Fitting a nanobody to a DUF2846 domain-containing protein

The site on this DUF2846 domain-containing protein from Gammaproteobacteria posed a mixed chemical problem. Its strands carried oily isoleucines and methionines alongside a charged aspartate and lysine, while its loops presented a tyrosine and a tryptophan. A binder had to cover the nonpolar surface without leaving buried polar groups short of partners.

Target sequence: MTPKHYSLILALTGLISSCALPPIPSPTDNTAIIKLYAQPGRSLMADKLDYNWVNDGRYFEVTEGEHRLSLIFQYDATETTGLFSNNSSNITCIITLNAHFEPNKIYTLEARPLINRSQLLLTHNNQTKVLDSSQVNSNCMPY

Starting nanobody sequence: QVQLQESGGGLVQAGGSLRLSCAASGNISSISTMGWYRQAPGKEREFVAAIFGRRVRKYADSVKGRFTISRDNAKNTVYLQMNSLKPEDTAVYYCASDFRQYWGQGTQVTVSS

Predicted structure:
């Protein structure tokens, strides 16, 4: 075995490792997957599941039952005083959701801005519901 | 109830670096956002940097490219790495938690020319 084989292998593995994200998991008999969506120019990311930090901000993986989801939502807003905008028009919200989830399902959560708060839309089987304010709390500030 | 404790301030020459720390204690399980603000003598307190969750960061324009905010969630500590310091960075630096509800006592940073 020659040294050139090791060098070639190392170079290829290094390049491959820097380019790939793992796929989002599929749901199981015991779990559901909640995918996250925001309109272009906005960002919605997973923060905490049941008060524990999540490692991958693209989705939640939950067991059947009640869960508390914490999300970070960012969007740009025009200032309300007319023709001017500033850097503080970038709004960041922490959104919490308490909801029941069924296993073997894929849900999609979408966040949309309201005045001084955010709403969440939950989609499953092409049916979309605006989640009630009793399930959702949001706190938003300019940064 | 959350308590915040800053450390790492001091005197440094222009062009130098400092790292500030902010340790959080108390009922911290619901805390998601932490940040840094600063106040120079005779001026209003101004935003410096914030971290949202694990990885989402925001910076004031005056510090972009020079300052980096990070967190160690196992230690419940947020850091501000300040590089290429200028005399105009001289201020008391304050740590704040979610929605500026909790504040630390501040740490002095002085940048000499």
């Amino acid at each position: 075995m020659t040294p050139k084989h090791y060098s070639l292998i190392l170079a290829l593995t290094g390049l491959i490792s820097s380019c790939a994200l793992p796929p989002i998991p599929s749901p199981t008999d015991n779990t559901a997957i909640i995918k996250l969506y925001a309109q272009p120019g906005r960002s919605l990311m997973a923060d905490k599941l049941d008060y524990n930090w999540v490692n991958d901000g693209r989705y939640f993986e939950v067991t059947e039952g009640e869960h508390r989801l914490s999300l970070i939502f960012q969007y740009d807003a025009t200032e309300t005083t007319g023709l001017f905008s500033n850097n503080s028009s970038n709004i960041t919200c922490i959104i919490t959701l308490n909801a029941h989830f069924e296993p073997n399902k894929i849900y999609t959560l979408e966040a949309r801005p309201l005045i001084n708060r955010s709403q969440l839309l939950l989609t499953h089987n092409n049916q979309t519901k605006v989640l009630d304010s009793s399930q959702v709390n949001s706190n938003c500030m300019p940064y | 109830q959350v308590q915040l404790q800053e450390s790492g301030g001091g005197l440094v020459q222009a062009g130098g670096s400092l790292r500030l720390s902010c340790a959080a204690s108390g009922n911290i399980s619901s805390i998601s956002t932490m940040g840094w603000y600063r106040q120079a003598p005779g001026k209003e307190r101004e935003f410096v940097a914030a971290i949202f969750g694990r990885r989402v960061r925001k910076y004031a324009d005056s510090v972009k490219g020079r300052f980096t905010i990070s967190r160690d969630n196992a230690k419940n500590t947020v850091y501000l790495q300040m590089n290429s310091l200028k005399p105009e960075d001289t201020a008391v630096y304050y740590c704040a938690s979610d929605f500026r509800q909790y504040w630390g006592q501040g740490t002095q940073v002085t940048v000499s020319s």

All structures and binding outcomes described here were computed, and none was measured. Residues are numbered sequentially along each chain, not by an antibody scheme, and every swap was made in the binder.

At the start, the binder's first recognition loop, CDR1, made hydrogen bonds to target Lys48 through the backbone of Ser29 and Ile31, and to target Asp47 through Ser32. In CDR2, Phe52 lay against target Ile72, Thr92 and Tyr143. In CDR3, Phe99 covered target Ile94, Asn139 and Met141.

Design 1. For serine 30 to glutamate, the predicted change in binding was negligible. This CDR1 serine had only grazed target Lys48 and Tyr51. Glutamate rested against that tyrosine, but binder Lys58 lost its hydrogen bond to target Asn90, perhaps offsetting the gain. The starting design was retained.

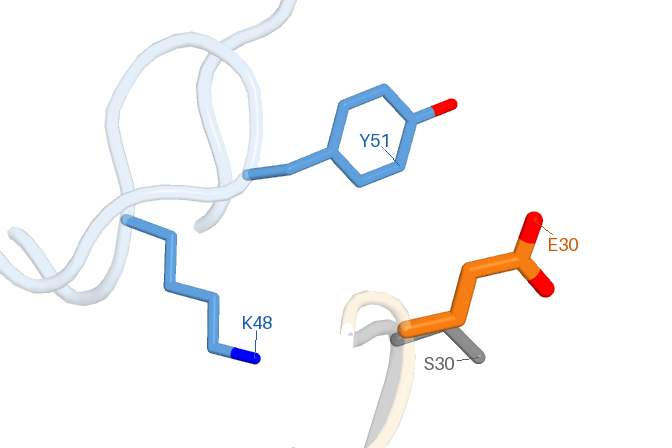
Serine 30 to glutamate, with the old side chain in gray, the new one in orange, and target Lys48 and Tyr51 in blue. Dashes in these pictures mark polar contacts in a single prediction; the text follows the consensus of the predictions, so the two can differ.

Design 2. The serine 29 to glutamate mutant was expected to bind about as well as the starting design. The backbone bond to target Lys48 survived and the longer side chain reached target Tyr51, while binder Val56 parted from target Met45. The swap was not kept.

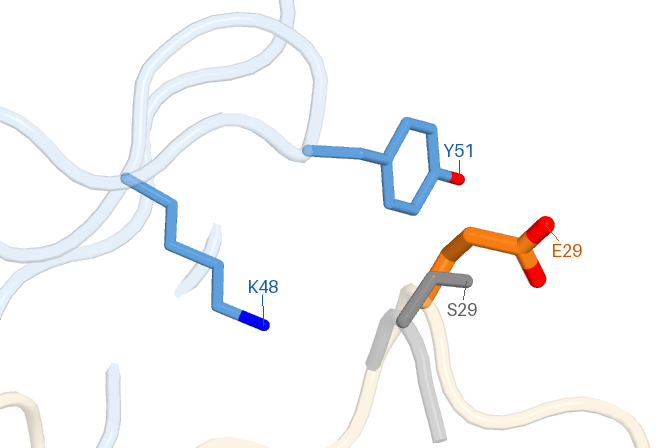
Serine 29 to glutamate, beside target Lys48 and Tyr51.

Design 3. In the modelled complex, isoleucine 31 to valine was roughly neutral for affinity. This position held target Lys48 through its backbone, which a slightly shorter side chain left intact. Binder Val56 traded target Met45 for Ile72, and the starting design stayed in place.

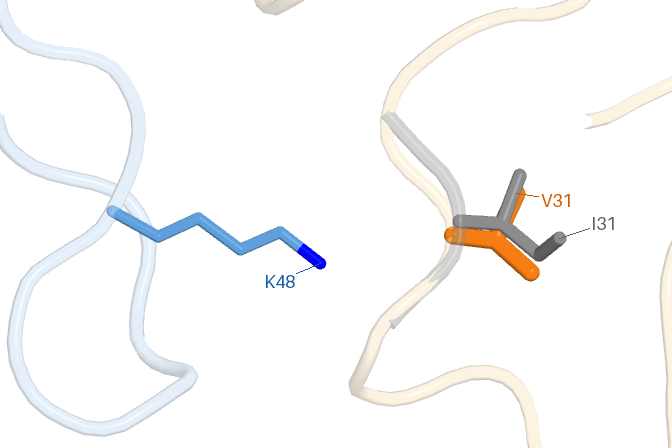
Isoleucine 31 to valine, beside target Lys48.

Design 4. With isoleucine 28 to threonine, serine 29 to glutamate and aspartate 98 to glutamate applied, predicted binding was enhanced, giving a new best design so far. Binder Glu29 again met target Tyr51, but position 28 still only brushed target Lys48, and position 98 in CDR3 still had no steady partner. Binder Phe47 and Phe52 gained contact with target Met141, and the latter also with target Ile94. Meanwhile, binder Ala50 and Phe52 left target Tyr143, and binder Arg100 left target Met141. This aromatic repacking may have helped, but no single swap could be credited, and Glu29 alone had been neutral.

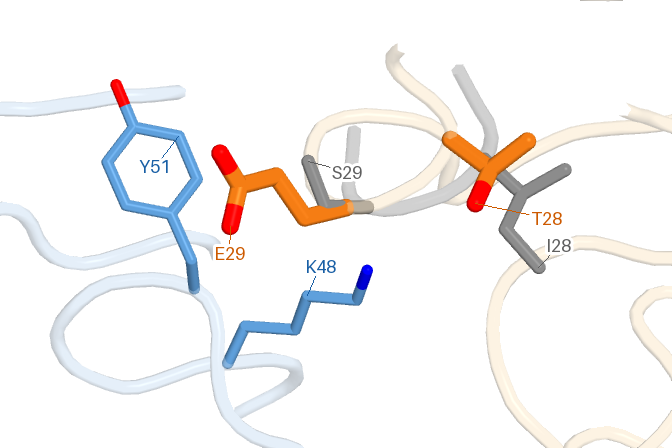
Serine 29 to glutamate and isoleucine 28 to threonine, with target Lys48 and Tyr51.

Design 5. For serine 32 to asparagine, the computed result was a decrease in binding. Asparagine kept the hydrogen bond to target Asp47, added one to target Ser70 and touched target Ile94, while binder Lys58 bonded to target Thr92. These gains did not explain the decline, though the larger amide may have been costly to bury. Serine stayed.

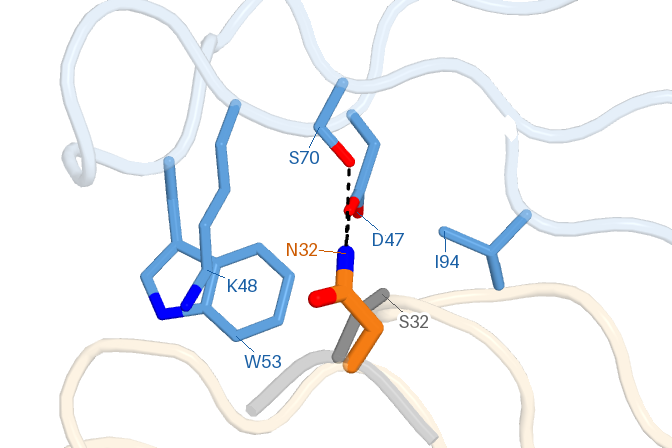
Serine 32 to asparagine, among target Asp47, Lys48, Trp53, Ser70 and Ile94.

Design 6. The isoleucine 31 to tryptophan mutant was expected to bind less tightly than the best design so far, and was dropped. The backbone bond to target Lys48 persisted, but the repacking of design 4 was reversed: binder Phe47 and Phe52 left target Met141, and the latter returned from target Ile94 to Tyr143. The bulky ring may have shifted how the binder sat.

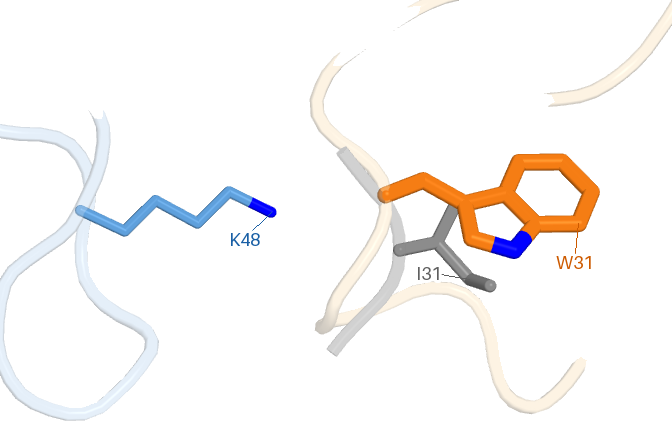
Isoleucine 31 to tryptophan, beside target Lys48.

Design 7. In the modelled complex, arginine 100 to lysine enhanced affinity and was carried forward. Neither side chain made steady contact with the target from this CDR3 position, and both were positively charged, so the contacts offered no explanation.

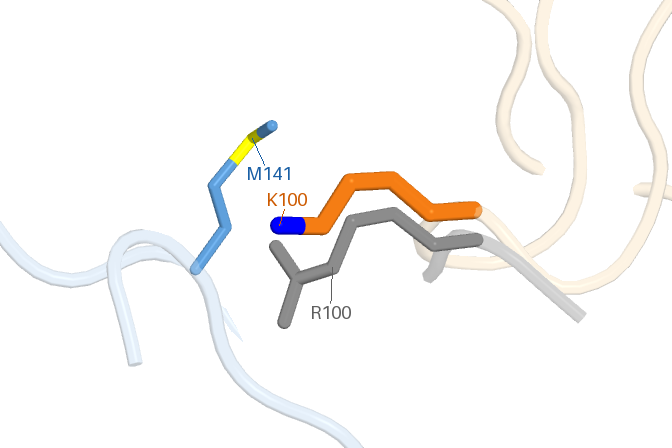
Arginine 100 to lysine, shown with target Met141.

Design 8. With serine 32 to threonine, threonine 33 to asparagine and arginine 54 to leucine applied, predicted binding was reduced, and the set was discarded. Binder Thr32 touched target Ile94 but lost the bond to target Asp47, while position 33 remained at the fringe. Binder Leu54 stayed against target Trp53 without arginine's bond to target Asn55, and binder Lys58 lost its bond to the backbone of target Asn90. The missing hydrogen bonds were a plausible cause, but this design could not separate the swaps.

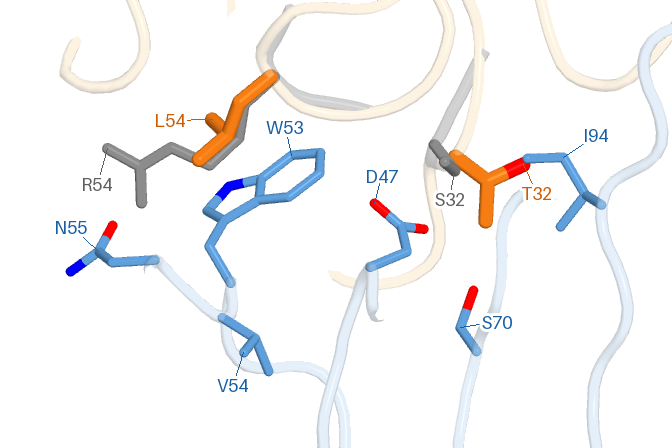
Arginine 54 to leucine and serine 32 to threonine, with target Asp47, Trp53, Asn55 and Ile94.

Design 9. For glycine 53 to leucine, the computed result was a large decrease in binding. This CDR2 glycine had sat just within reach of target Asp47, Trp53 and Ile72. With leucine, the binder could not be placed reliably, suggesting too little room for a side chain. Glycine stayed.

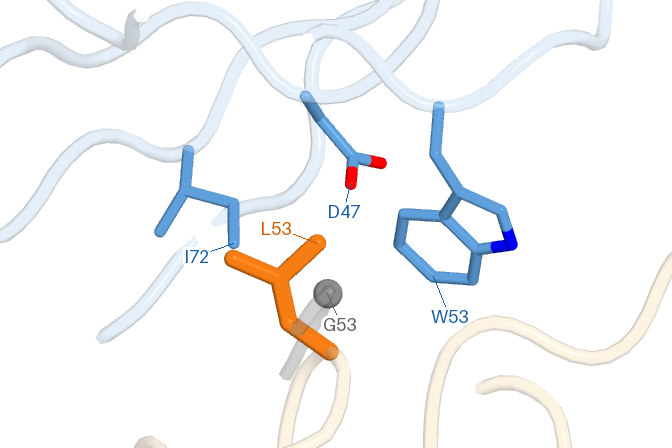
Glycine 53 to leucine, among target Asp47, Trp53 and Ile72.

Design 10. The glycine 53 to tyrosine mutant was expected to bind far less tightly than the best design so far, and was rejected. Again no dependable complex emerged. An aromatic ring failed as the branched chain had, consistent with crowding or with a backbone turn that needed glycine.

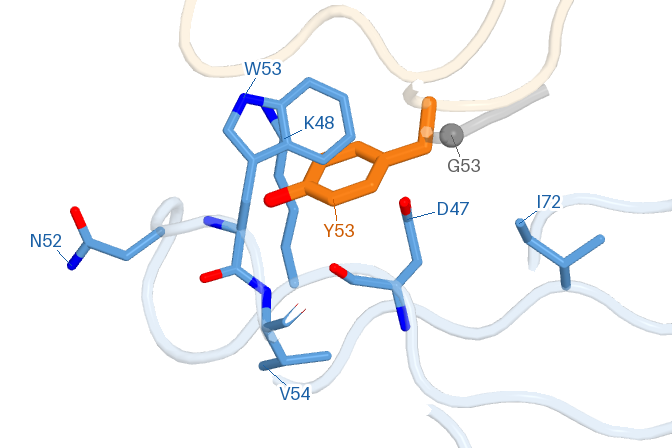
Glycine 53 to tyrosine, laid onto the earlier design's pose, with target Asp47, Lys48, Trp53 and Ile72.

Design 11. Together, serine 30 to tryptophan, serine 32 to glutamine and glycine 53 to aspartate sharply reduced modelled affinity, and none was kept. The binder's placement was too uncertain for contacts to be read. Losing Gly53 was a likely contributor, though replacing binder Ser32, the partner of target Asp47, could also have mattered.

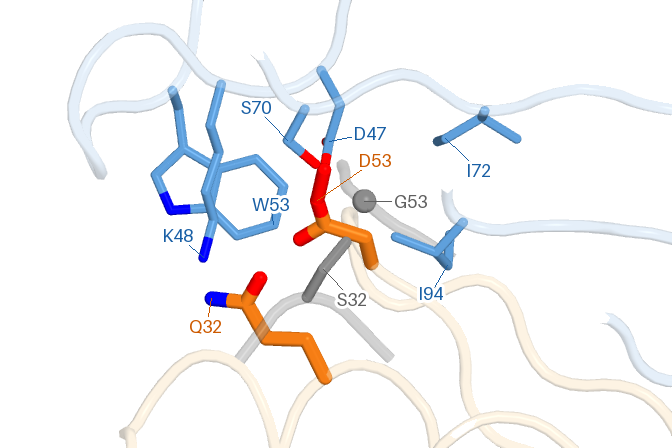
Glycine 53 to aspartate and serine 32 to glutamine, with target Asp47, Trp53, Ser70, Ile72 and Ile94.

Design 12. With valine 56 to phenylalanine applied, predicted binding was reduced. In CDR2, valine had nestled against target Ile72, whereas the ring lay against target Gln74. Trading a compact hydrophobic contact for a more polar neighbor was probably unfavorable. Valine stayed.

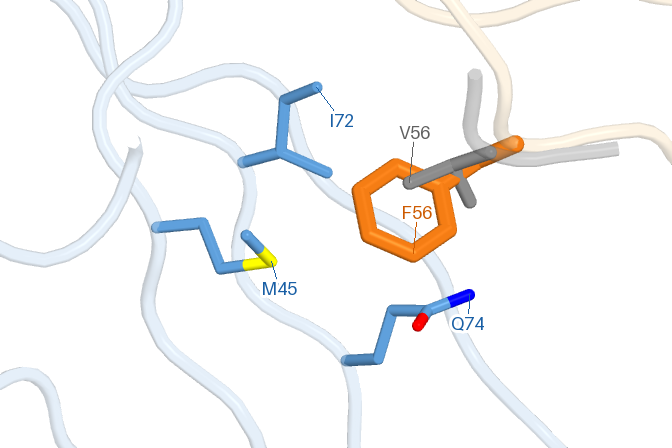
Valine 56 to phenylalanine, near target Met45, Ile72 and Gln74.

Design 13. For arginine 54 to leucine alone, the computed result was an increase in binding, and the swap was kept. Leucine gave up the hydrogen bond to target Asn55 but still covered target Trp53, plausibly suiting that ring without the cost of pulling a charge away from water. This pointed to the swaps at positions 32 and 33, singly or together, as the trouble in design 8.

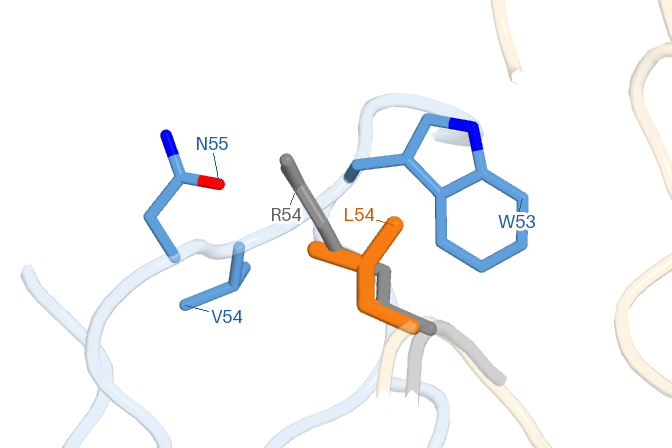
Arginine 54 to leucine, beside target Trp53, Val54 and Asn55.

Design 14. The mutant combining serine 30 to glycine, serine 32 to glutamine and arginine 55 to lysine was expected to bind far less tightly than the best design so far. It gave no trustworthy complex and was dropped. Positions 30 and 55 had made only glancing contacts, whereas Ser32 had bonded to target Asp47. Glutamine was therefore the leading suspect, although it was never tested alone.

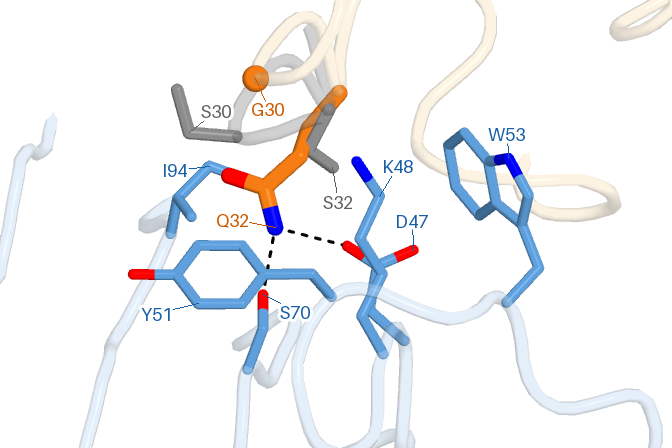
Serine 32 to glutamine and serine 30 to glycine, with target Asp47, Lys48, Tyr51, Ser70 and Ile94.

Design 15. In the modelled complex, threonine 33 to leucine enhanced affinity and was carried forward. This CDR1 threonine had only skimmed target Ile94, while leucine reached target Met141, probably extending the hydrophobic cluster around it. In the binder's framework, Lys75 replaced Asn73 against target Trp53.

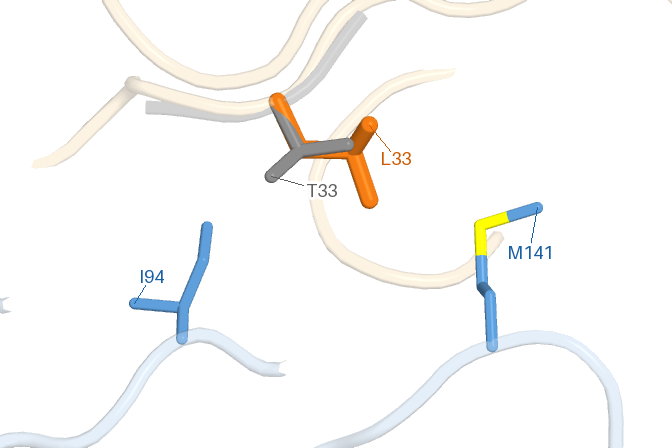
Threonine 33 to leucine, near target Ile94 and Met141.

Design 16. With glutamate 29 to proline applied, predicted binding was greatly reduced, and glutamate stayed. Binder positions 29 and 31 both lost their backbone bonds to target Lys48, contact with target Tyr51 faded, and binder Lys75 left target Trp53. Proline lacks an amide hydrogen and restricts the backbone, so it probably distorted CDR1. New contacts, including a bond from binder Ser32 to target Lys48, did not compensate.

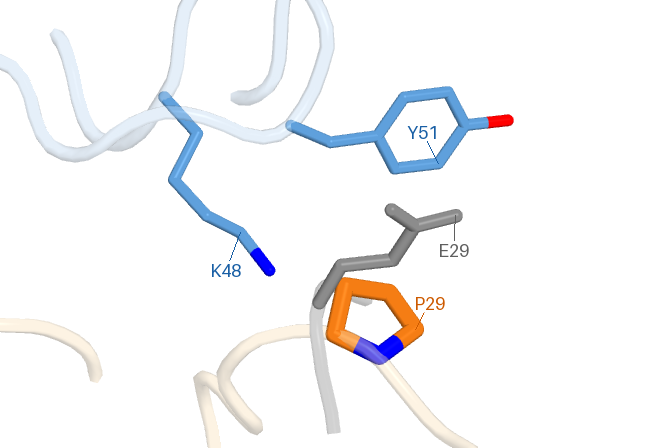
Glutamate 29 to proline, beside target Lys48 and Tyr51.

The best design overall was design 15, carrying Thr28, Glu29, Leu33, Leu54, Glu98 and Lys100. It was predicted to bind far better than the start, and its interface was modelled with confidence.

Final sequence: QVQLQESGGGLVQAGGSLRLSCAASGNTESISLMGWYRQAPGKEREFVAAIFGLRVRKYADSVKGRFTISRDNAKNTVYLQMNSLKPEDTAVYYCASEFKQYWGQGTQVTVSS

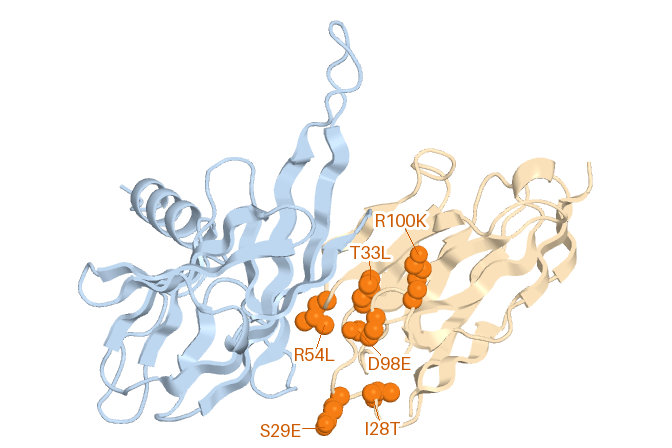
The whole final complex, with the target in pale blue, the binder in pale orange and the side chains that differ from the start as orange spheres.

On the polar part of the site, the predictions favored a CDR1 backbone able to bond to target Lys48 from positions 29 and 31, with Glu29 and Ser30 against target Tyr51 and a small Ser32 paired with target Asp47. Binder Arg55 and Lys58 added bonds to the backbone of target Asn55 and Asn90, respectively.

Elsewhere, they favored hydrophobic side chains: binder Leu33, Phe47, Phe52 and Phe99 around target Met141, the last two also covering target Ile94, with a compact Val56 on target Ile72 and Leu54 on target Trp53. Lysine was preferred to arginine at binder position 100 for no evident reason. The predictions argued against replacing binder Gly53 or enlarging Ser32, and against proline at 29, tryptophan at 31 and phenylalanine at 56.